The target was a glycosyltransferase A (GT-A) superfamily protein of the DUF2064 family, from Cyclobacteriaceae.

Target sequence: MNSQNIAIIVFQKNLVLGRVKTRIAQQLGNEKALEIYRVLVQKTHEQLAQLTDWDVFLYYSDFLEAVGWKPKEGKISYRLQKGEDLGAKMRVAFDEVFLEGYQKVLIIGTDCPEITAKILNEAAAELEHHDVVFGPAMDGGYYLLGMKKTQDGLFQNIPWSTDSVLEISIQYLKQNQISFQTIRTLTDIDTAEDWEKYKKSTLFYDERNCC

Starting minibinder: MIKLHLIAEHLKDKVKIEEIVIDGGKLTVYVAPSTKDENMKELLEFLEANKEELGVKEAEVLRKQ

Folding the sequences together gives this model.
């Protein structure tokens, strides 16, 4: 029986050469794409490890593996993503985690290295006053979704590969009088240009000059 | 922490691991409900023999509901 009010679902690909960051791989080669993705995952994991009183659910794309960290005063669970597309995979993960009795459940990927534990706590705090919270991504999607119960329409008829994902999601919520809030907008790393812009930021440049 | 997929490869055709949980110093591995008792015992023996390398103090194997 869990003792925490907050859970975070983390969608991650396994670190397999040729199977990650394929757009970056087309630009810079498979080895560089894997190196970049490993850094993105490490940045996300460093922030997750700083969370206090959260439970973490790492959902891998292909096979289970364990990491060498856990959140403070919480557990970490490792599971496989299930579903035919991204929406189905997210819906199943939320349903599974909500069945365990958490009052607040967030989901993030591992493509947004600017996510911090502070941002995650801010998102969870918005759920005190709203049914749904989004972290908007610059590309028109979101890097974070948080809910207090599953909202079915957030996973139905969503054009996941477009710049309209957040707009359509918000339209659904408004039409059904479901309250929501957005937090700061961040950038997912998808291309070599995205990576170069991120590297020029002072926080990463000083610590990761090898990539 | 040891990559647990290597453990699954050893028992690949005998055990399907559905979830891994680390809470405190305890490792719990959940397997498919259809897993034979003898294969669960084999997995537990493997985890116990390697728990220092796995960085845990206790291990158990349970069927996923």
């Amino acid at each position: 029986m869990n003792s925490q009010n907050i859970a975070i679902i983390v969608f991650q690909k396994n670190l397999v050469l040729g199977r990650v960051k394929t757009r970056i791989a087309q630009q810079l080669g498979n080895e560089k794409a894997l190196e970049i993705y490993r850094v993105l995952v490490q940045k996300t994991h460093e922030q997750l490890a700083q969370l206090t009183d959260w439970d973490v659910f790492l959902y891998y794309s292909d096979f289970l593996e364990a990491v060498g960290w856990k959140p403070k005063e919480g557990k970490i669970s490792y599971r496989l993503q299930k579903g035919e597309d991204l929406g189905a995979k997210m819906r199943v993960a939320f349903d599974e985690v909500f069945l365990e009795g958490y009052q607040k459940v967030l989901i993030i990927g591992t493509d947004c290295p600017e996510i911090t534990a502070k941002i995650l706590n801010e998102a969870a705090a918005e759920l005190e006053h709203h049914d749904v919270v989004f972290g908007p991504a610059m590309d028109g999607g979101y890097y974070l979704l948080g809910m207090k119960k599953t909202q079915d329409g957030l996973f139905q008829n969503i054009p996941w590969s477009t710049d309209s994902v957040l707009e359509i999601s918000i339209q659904y919520l408004k039409q059904n009088q479901i309250s929501f809030q957005t937090i700061r907008t961040l950038t997912d790393i998808d291309t070599a240009e995205d990576w170069e812009k991120y590297k020029k930021s002072t926080l990463f440049y000083d610590e990761r000059n090898c990539c | 922490m040891i990559k647990l997929h290597l453990i699954a490869e050893h028992l690949k055709d005998k055990v399907k691991i559905e979830e891994i949980v680390i809470d405190g110093g305890k490792l719990t591995v959940y397997v498919a409900p259809s897993t034979k008792d003898e294969n669960m015992k084999e997995l537990l023996e493997f985890l116990e023999a390697n728990k220092e390398e796995l960085g845990v103090k206790e291990a158990e194997v349970l069927r996923k509901q």

All structures and binding changes described here were predicted computationally, and none was confirmed by measurement.

The first candidate, with binder substitutions H5->N, I17->Q and G25->D, was predicted to gain a great deal of affinity. All three sat in loops. N5 gave up the histidine's faint contact with target L64 and E65, Q17 only grazed target L64 where isoleucine had packed, and D25 just reached target K70. Elsewhere, binder M1 settled against target V41 and H45, and binder I2 gained a backbone hydrogen bond to target G68, although binder I22 left target Y78. A better seated N-terminus may explain the gain, but no single substitution could be credited. This became the current lead.

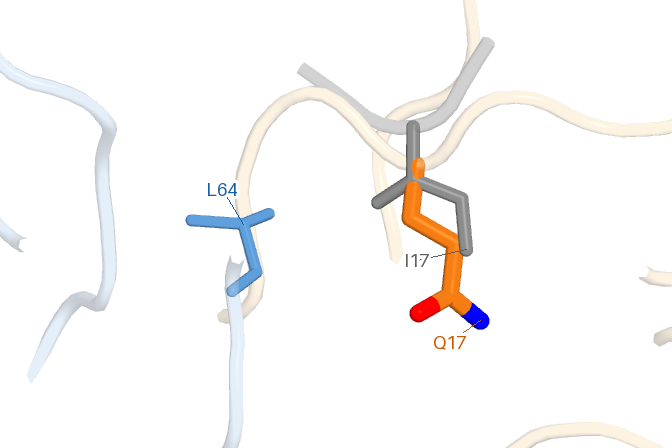
Binder I17->Q beside target L64, with the old side chain in gray, the new one in orange and the target in blue. These views use one predicted model apiece and draw its polar contacts as dashes; the text goes by what most predictions agree on, which may be fewer bonds.

For I20->Y with V21->S, in the binder's first strand, computed binding was far weaker than the current lead's. Binder I20 had rested against target L64 and Y78 and paired with the Y78 backbone, while binder V21 had skimmed target K75, I76 and S77. The candidate could not be placed reliably, so its contacts were unknown. Both original residues were beta-branched, a shape that favors strands, and replacing them may have undermined the pairing.

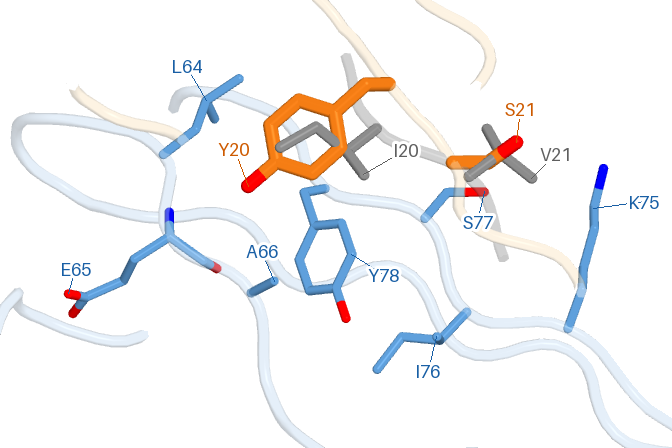
Binder I20->Y and V21->S, with target L64 and K75 through Y78.

With the current lead as the baseline, I2->F, Q17->R and E19->N sharply lowered predicted affinity, and no trustworthy bound structure emerged. In the lead, binder I2 had bonded to the backbone of target G68, Q17 had grazed target L64, and strand residue E19 had formed a salt bridge with target R79. Removing that acid while adding a nearby arginine plausibly made a poor match for the target's positive charge.

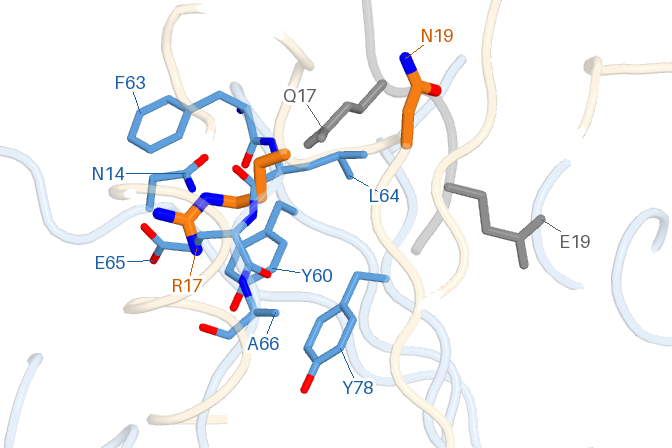
Binder E19->N and Q17->R laid onto the earlier pose, with target residues including F63, L64 and Y78.

Per the model, K3->I with V56->L boosted affinity. Binder loop residue 3 lost its salt bridge to target E65 but still lay against that residue, and binder D25 now formed a salt bridge with target K70. Binder position 56, also in a loop, had no lasting target contact before or after. Isoleucine may have steadied the N-terminal segment, though an indirect effect of L56 could not be excluded. Both substitutions were carried forward into the current lead.

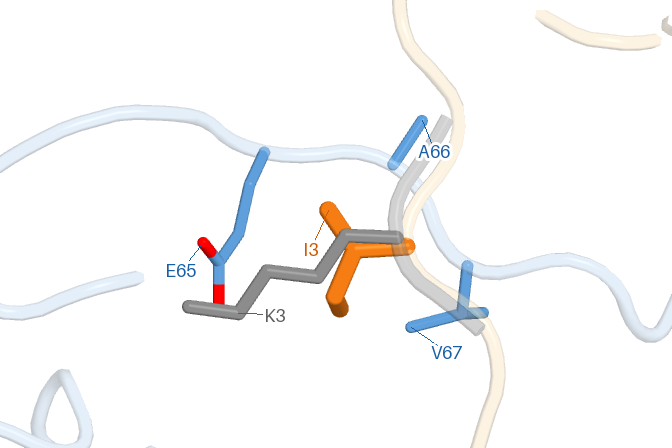
Binder K3->I next to target E65, A66 and V67.

The candidate carrying M1->W, I3->R and D23->E lost predicted affinity. Binder M1 had nestled against target V41, H45 and V67, with a backbone hydrogen bond to Q42, whereas tryptophan met target H45, E46 and W69. Binder R3 restored the salt bridge to target E65, and E23 kept the contact with target K75, but binder D25 lost its bridge to target K70. The large indole may have been unable to use the methionine's hydrophobic site.

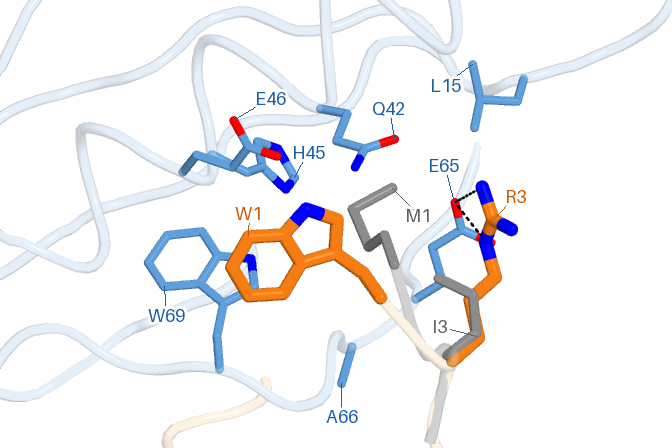
Binder M1->W and I3->R, with target residues including H45, E46, E65 and W69.

Much weaker binding was computed for M1->F, I22->D and G24->W. Binder F1 contacted target L15, V41, Q42 and H45 but no longer V67. Binder D22 kept the backbone bond to target I76 and formed a salt bridge with K70, while binder W24 traded glycine's backbone bond to target K70 for packing there and bonds to the P71 and G74 backbones. Meanwhile, binder D23 left target K75 and binder D25 lost its salt bridge, so the new contacts apparently came at the expense of existing ones.

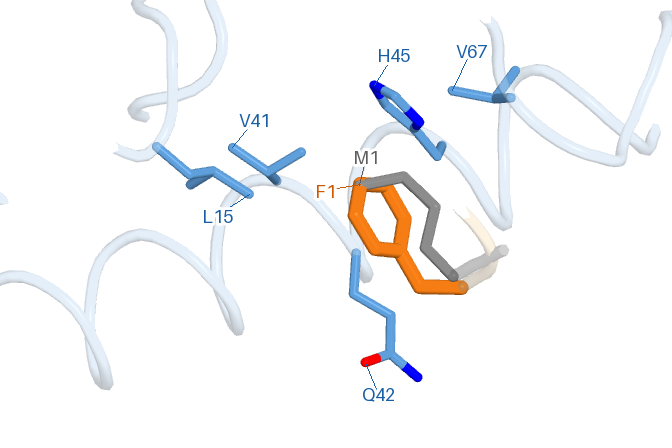
Binder M1->F among target L15, V41, Q42, H45 and V67.

Relative to the current lead, I2->H, L4->M and E18->W greatly reduced modelled affinity. Binder L4 had been bonded to the target A66 backbone and lain along A66, V67 and G68, with binder I2 adding its own backbone bond. Binder E18 had only brushed target L64, Y78 and R79. Disturbing the N-terminal pairing was one possible cause, but there was no dependable pose to check.

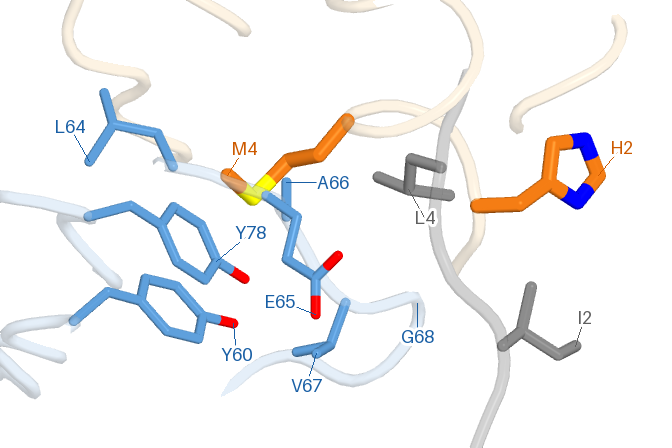
Binder L4->M and I2->H laid onto the earlier pose, beside target L64 through G68.

The model indicated that E18->F with E19->R lowered affinity steeply, and it found no convincing way to dock the candidate. Binder E18 had been marginal to the interface, but E19 had been paired with target R79. An arginine there would face a like charge, so repulsion was a reasonable suspect, although the phenylalanine may have contributed.

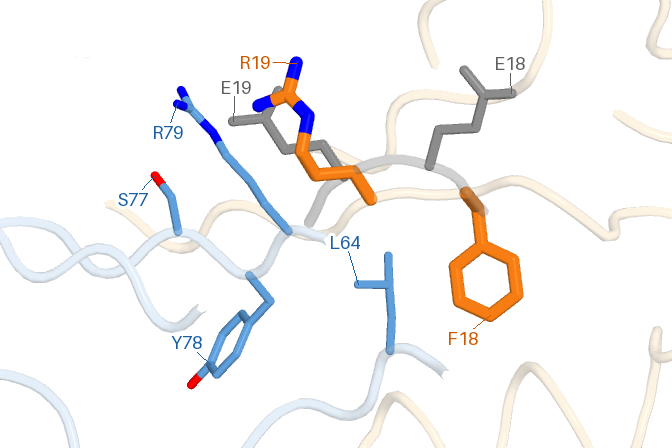
Binder E19->R and E18->F laid onto the earlier pose, with target L64, S77, Y78 and R79.

The I3->Y, L6->E and D23->W candidate was predicted to suffer a large loss of affinity. Binder Y3 came away from target E65, and E6 lost the leucine's light touch on target A66. Binder W23 extended the contact with target K75 to the target's own M1 and S3, and binder E19 gained a hydrogen bond to target S77. However, binder M1 left target V41 and H45, and binder I2 lost its bond to target G68. Loosening the binder's N-terminus probably outweighed the additions.

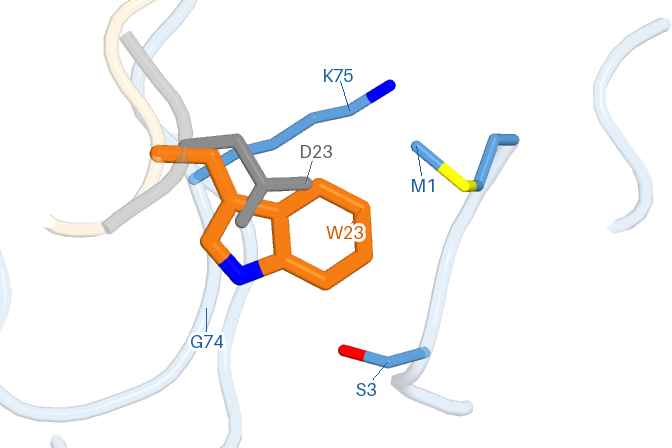
Binder D23->W near target M1, S3, G74 and K75.

For I2->P, E19->M and D25->P, computed binding was weaker. Binder P2 retained the backbone bond to target G68. Binder M19 still lay against target R79 without a charge to pair with it, and P25 no longer held target K70. Binder I20 gained a backbone bond to target S77 and I22 regained target Y78, while binder M1 lost target V67. The two missing salt bridges offered the simplest explanation.

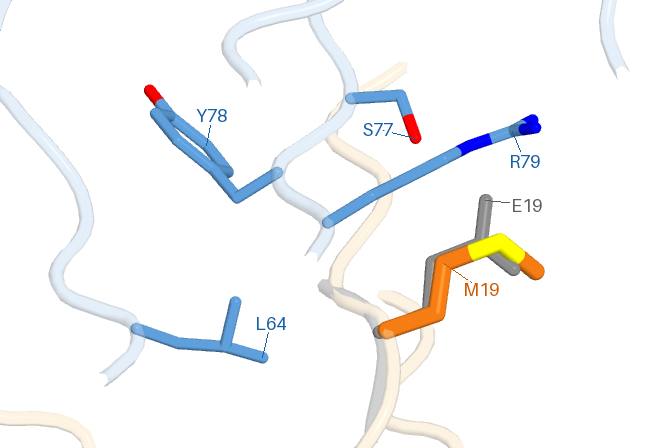
Binder E19->M with target L64, S77, Y78 and R79.

Against the current lead, M1->L with E18->W cut predicted affinity severely and left the binding mode unresolved. Leucine is hydrophobic but branched, and might not fit between target V41, H45 and V67 as the flexible methionine had. Yet W18, at the fringe of the interface, had already appeared in another candidate that could not be placed, so either substitution could have been responsible.

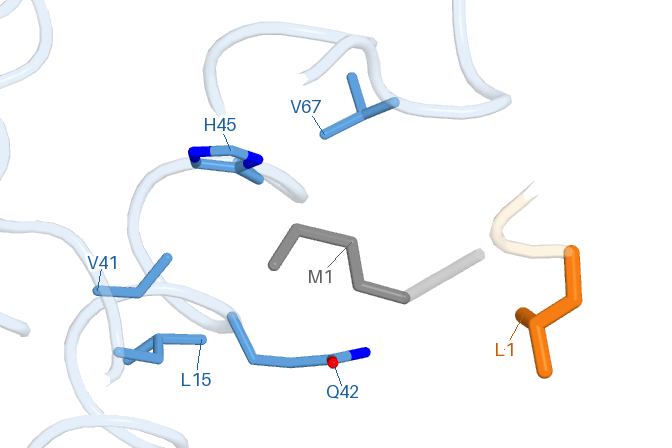
Binder M1->L laid onto the earlier pose, among target L15, V41, Q42, H45 and V67.

Per the model, H10->E with N39->D made little difference to affinity. These positions lay in the binder's first and second helices and had no persistent target contact in either form. Extra negative charge away from the interface seemed to offer nothing, and the current lead was retained.

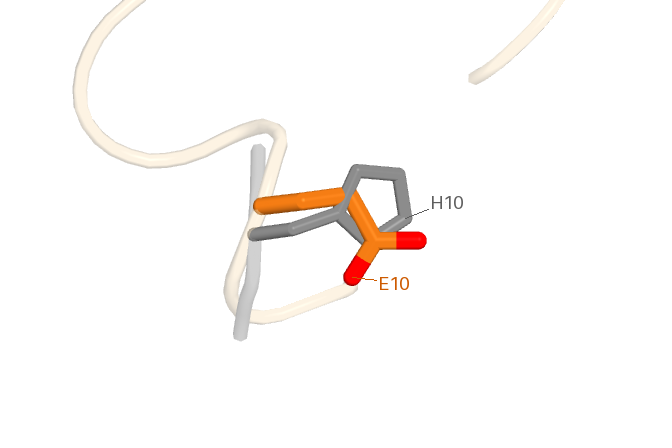
Binder H10->E, with no target residue close enough to be drawn.

The candidate combining L4->I, E19->Q and I22->M lost much of its predicted affinity. Binder I4 preserved the leucine's contacts with target A66 through G68, and M22 kept the backbone bond to target I76 while adding packing there. Binder Q19 touched target R79 without a salt bridge, binder D25 lost its bridge to target K70, and binder K64 came near the similarly charged target K82. The damage therefore looked mainly electrostatic.

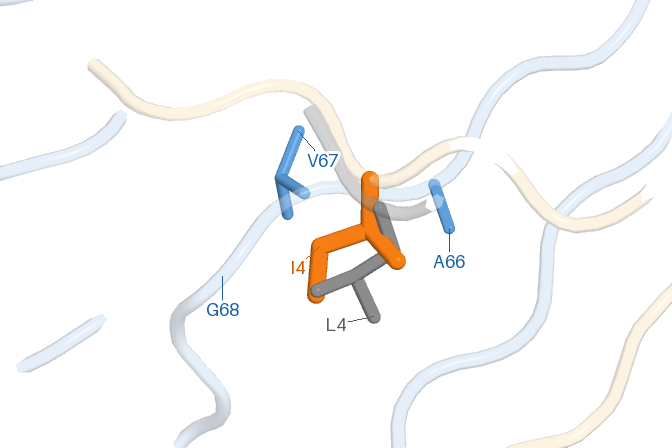
Binder L4->I alongside target A66, V67 and G68.

Computed binding was far weaker with I2->F, I3->K and Q17->I. Binder F2 leaned on target G68 in place of the backbone hydrogen bond, K3 recovered the salt bridge to target E65, and I17 grazed target L64 much as glutamine had. The missing backbone bond may have mattered, but these modest contact changes did not fully explain so large a drop.

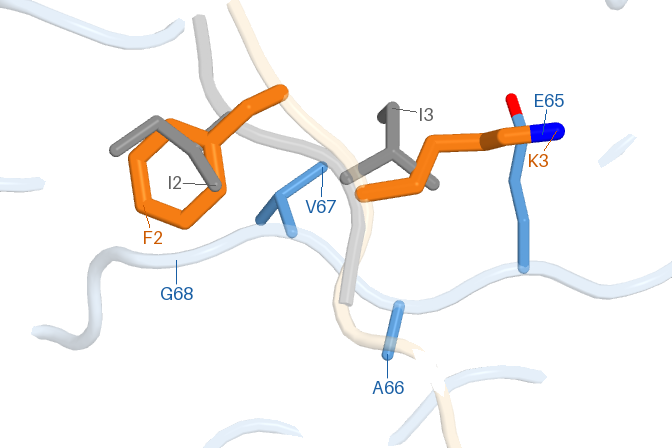
Binder I2->F and I3->K beside target E65 through G68.

With the current lead as the reference, E18->H and I22->A lowered expected affinity by a wide margin. Binder H18 stayed as peripheral as the glutamate, and A22 kept its backbone bond to target I76 while contacting target K70. Binder D25 lost its bridge to that lysine, and binder M1 exchanged packing against target V67 for Q42. Alanine, being smaller and less suited to strands, may have given the following loop less support.

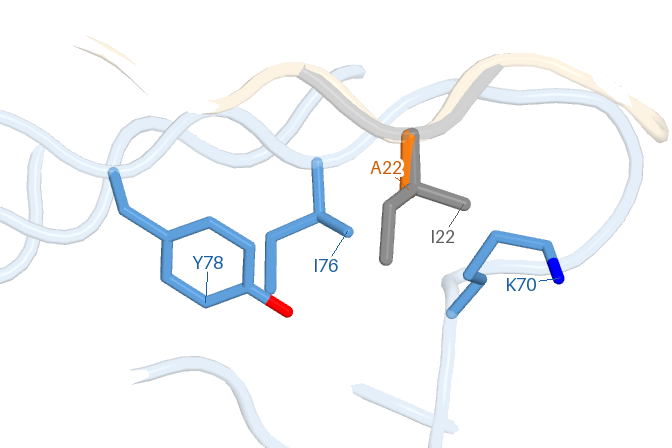
Binder I22->A with target K70, I76 and Y78.

The model suggested that I2->K, L6->V and K41->Q left affinity about where it was. Binder K2 maintained the backbone bond to target G68, V6 brushed target A66 as leucine had, and position 41 in the binder's second helix remained clear of the target. A contact made through the backbone could explain why lysine was tolerated at position 2. These substitutions were not carried forward.

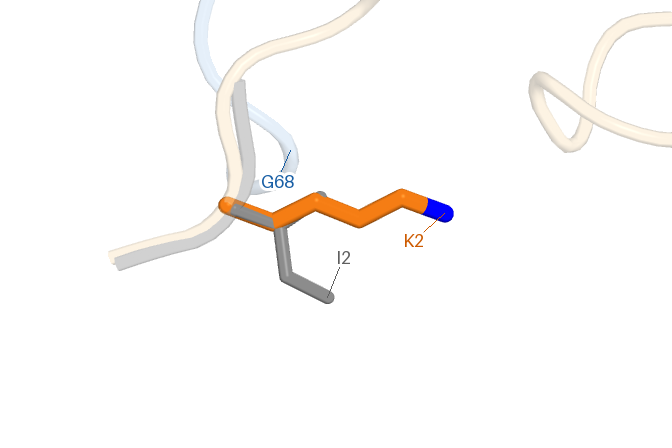
Binder I2->K next to target G68.

The I2->L, L6->I and Q17->I candidate showed a large predicted loss of affinity. Binder I17 sat more firmly against target L64, but L2 and I6 lost hold of target G68 and A66, respectively. Binder M1 also came off target V41, H45 and V67. Although the two N-terminal swaps were chemically conservative, that segment had lost much of its grip, which likely accounted for the result.

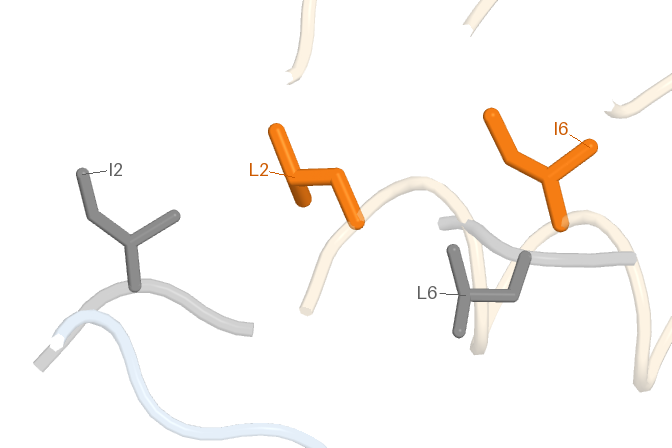
Binder I2->L and L6->I, with the old binder laid onto the new pose and no target residue close enough to be drawn.

For E19->D, V21->I and I22->L, the computation gave far weaker binding and no credible complex. In the lead, these strand residues had bridged to target R79, skimmed target K75 through S77, and bonded to the target I76 backbone, respectively. Aspartate keeps the charge with less reach, and leucine lacks isoleucine's beta-branching. Either might have upset the strand pairing, but neither was tested alone.

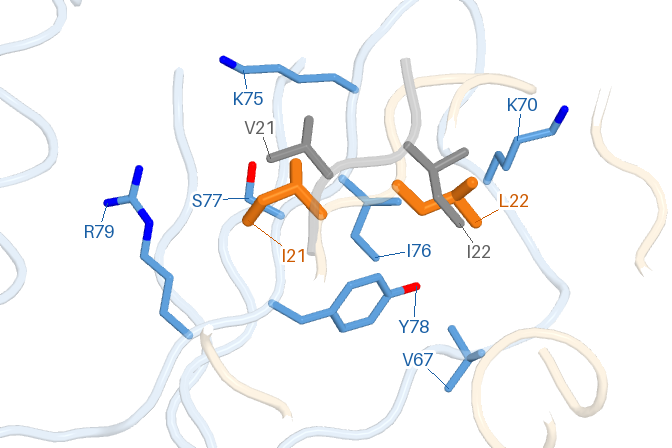
Binder I22->L and V21->I laid onto the earlier pose, with target V67, K70 and K75 through R79.

The best design overall was the fourth candidate, which carried K3->I, H5->N, I17->Q, G25->D and V56->L. It had a confidently modelled interface and was predicted to bind far better than the starting minibinder.

Final sequence: MIILNLIAEHLKDKVKQEEIVIDGDKLTVYVAPSTKDENMKELLEFLEANKEELGLKEAEVLRKQ

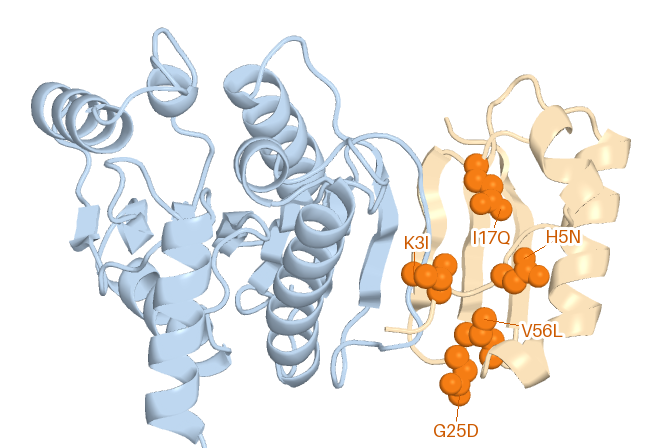
The whole final complex, with the target in pale blue, the binder in pale orange and side chains that differ from the start as orange spheres.

The predictions favored a binder that held this target with two segments, though the preferences at each position are inferences because substitutions always came in groups. The first segment was the N-terminus. There, a flexible, hydrophobic methionine at position 1 lay against target V41, H45 and V67, while binder positions 2 and 4 made backbone bonds to target G68 and A66. Aliphatic side chains suited binder positions 3 and 4, and a salt bridge to target E65 was dispensable.

The second segment was the binder's first strand and the loop after it. The predictions favored beta-branched isoleucines at 20 and 22, paired through their backbones with target Y78 and I76, with binder I20 also covering target L64. Around them, acidic side chains met the target's basic ones: binder E19 with target R79, D23 with target K75, and D25 with target K70, which also bonded to the backbone of binder G24. Polar glutamine was sufficient at binder position 17.

On these predictions, the changes to avoid were replacing binder M1, I20 or I22, putting an aromatic ring at position 18, and shortening, neutralizing or reversing the acid at position 19. New contacts elsewhere never yielded a predicted gain when the N-terminus came loose or the salt bridge to target K70 or R79 was lost.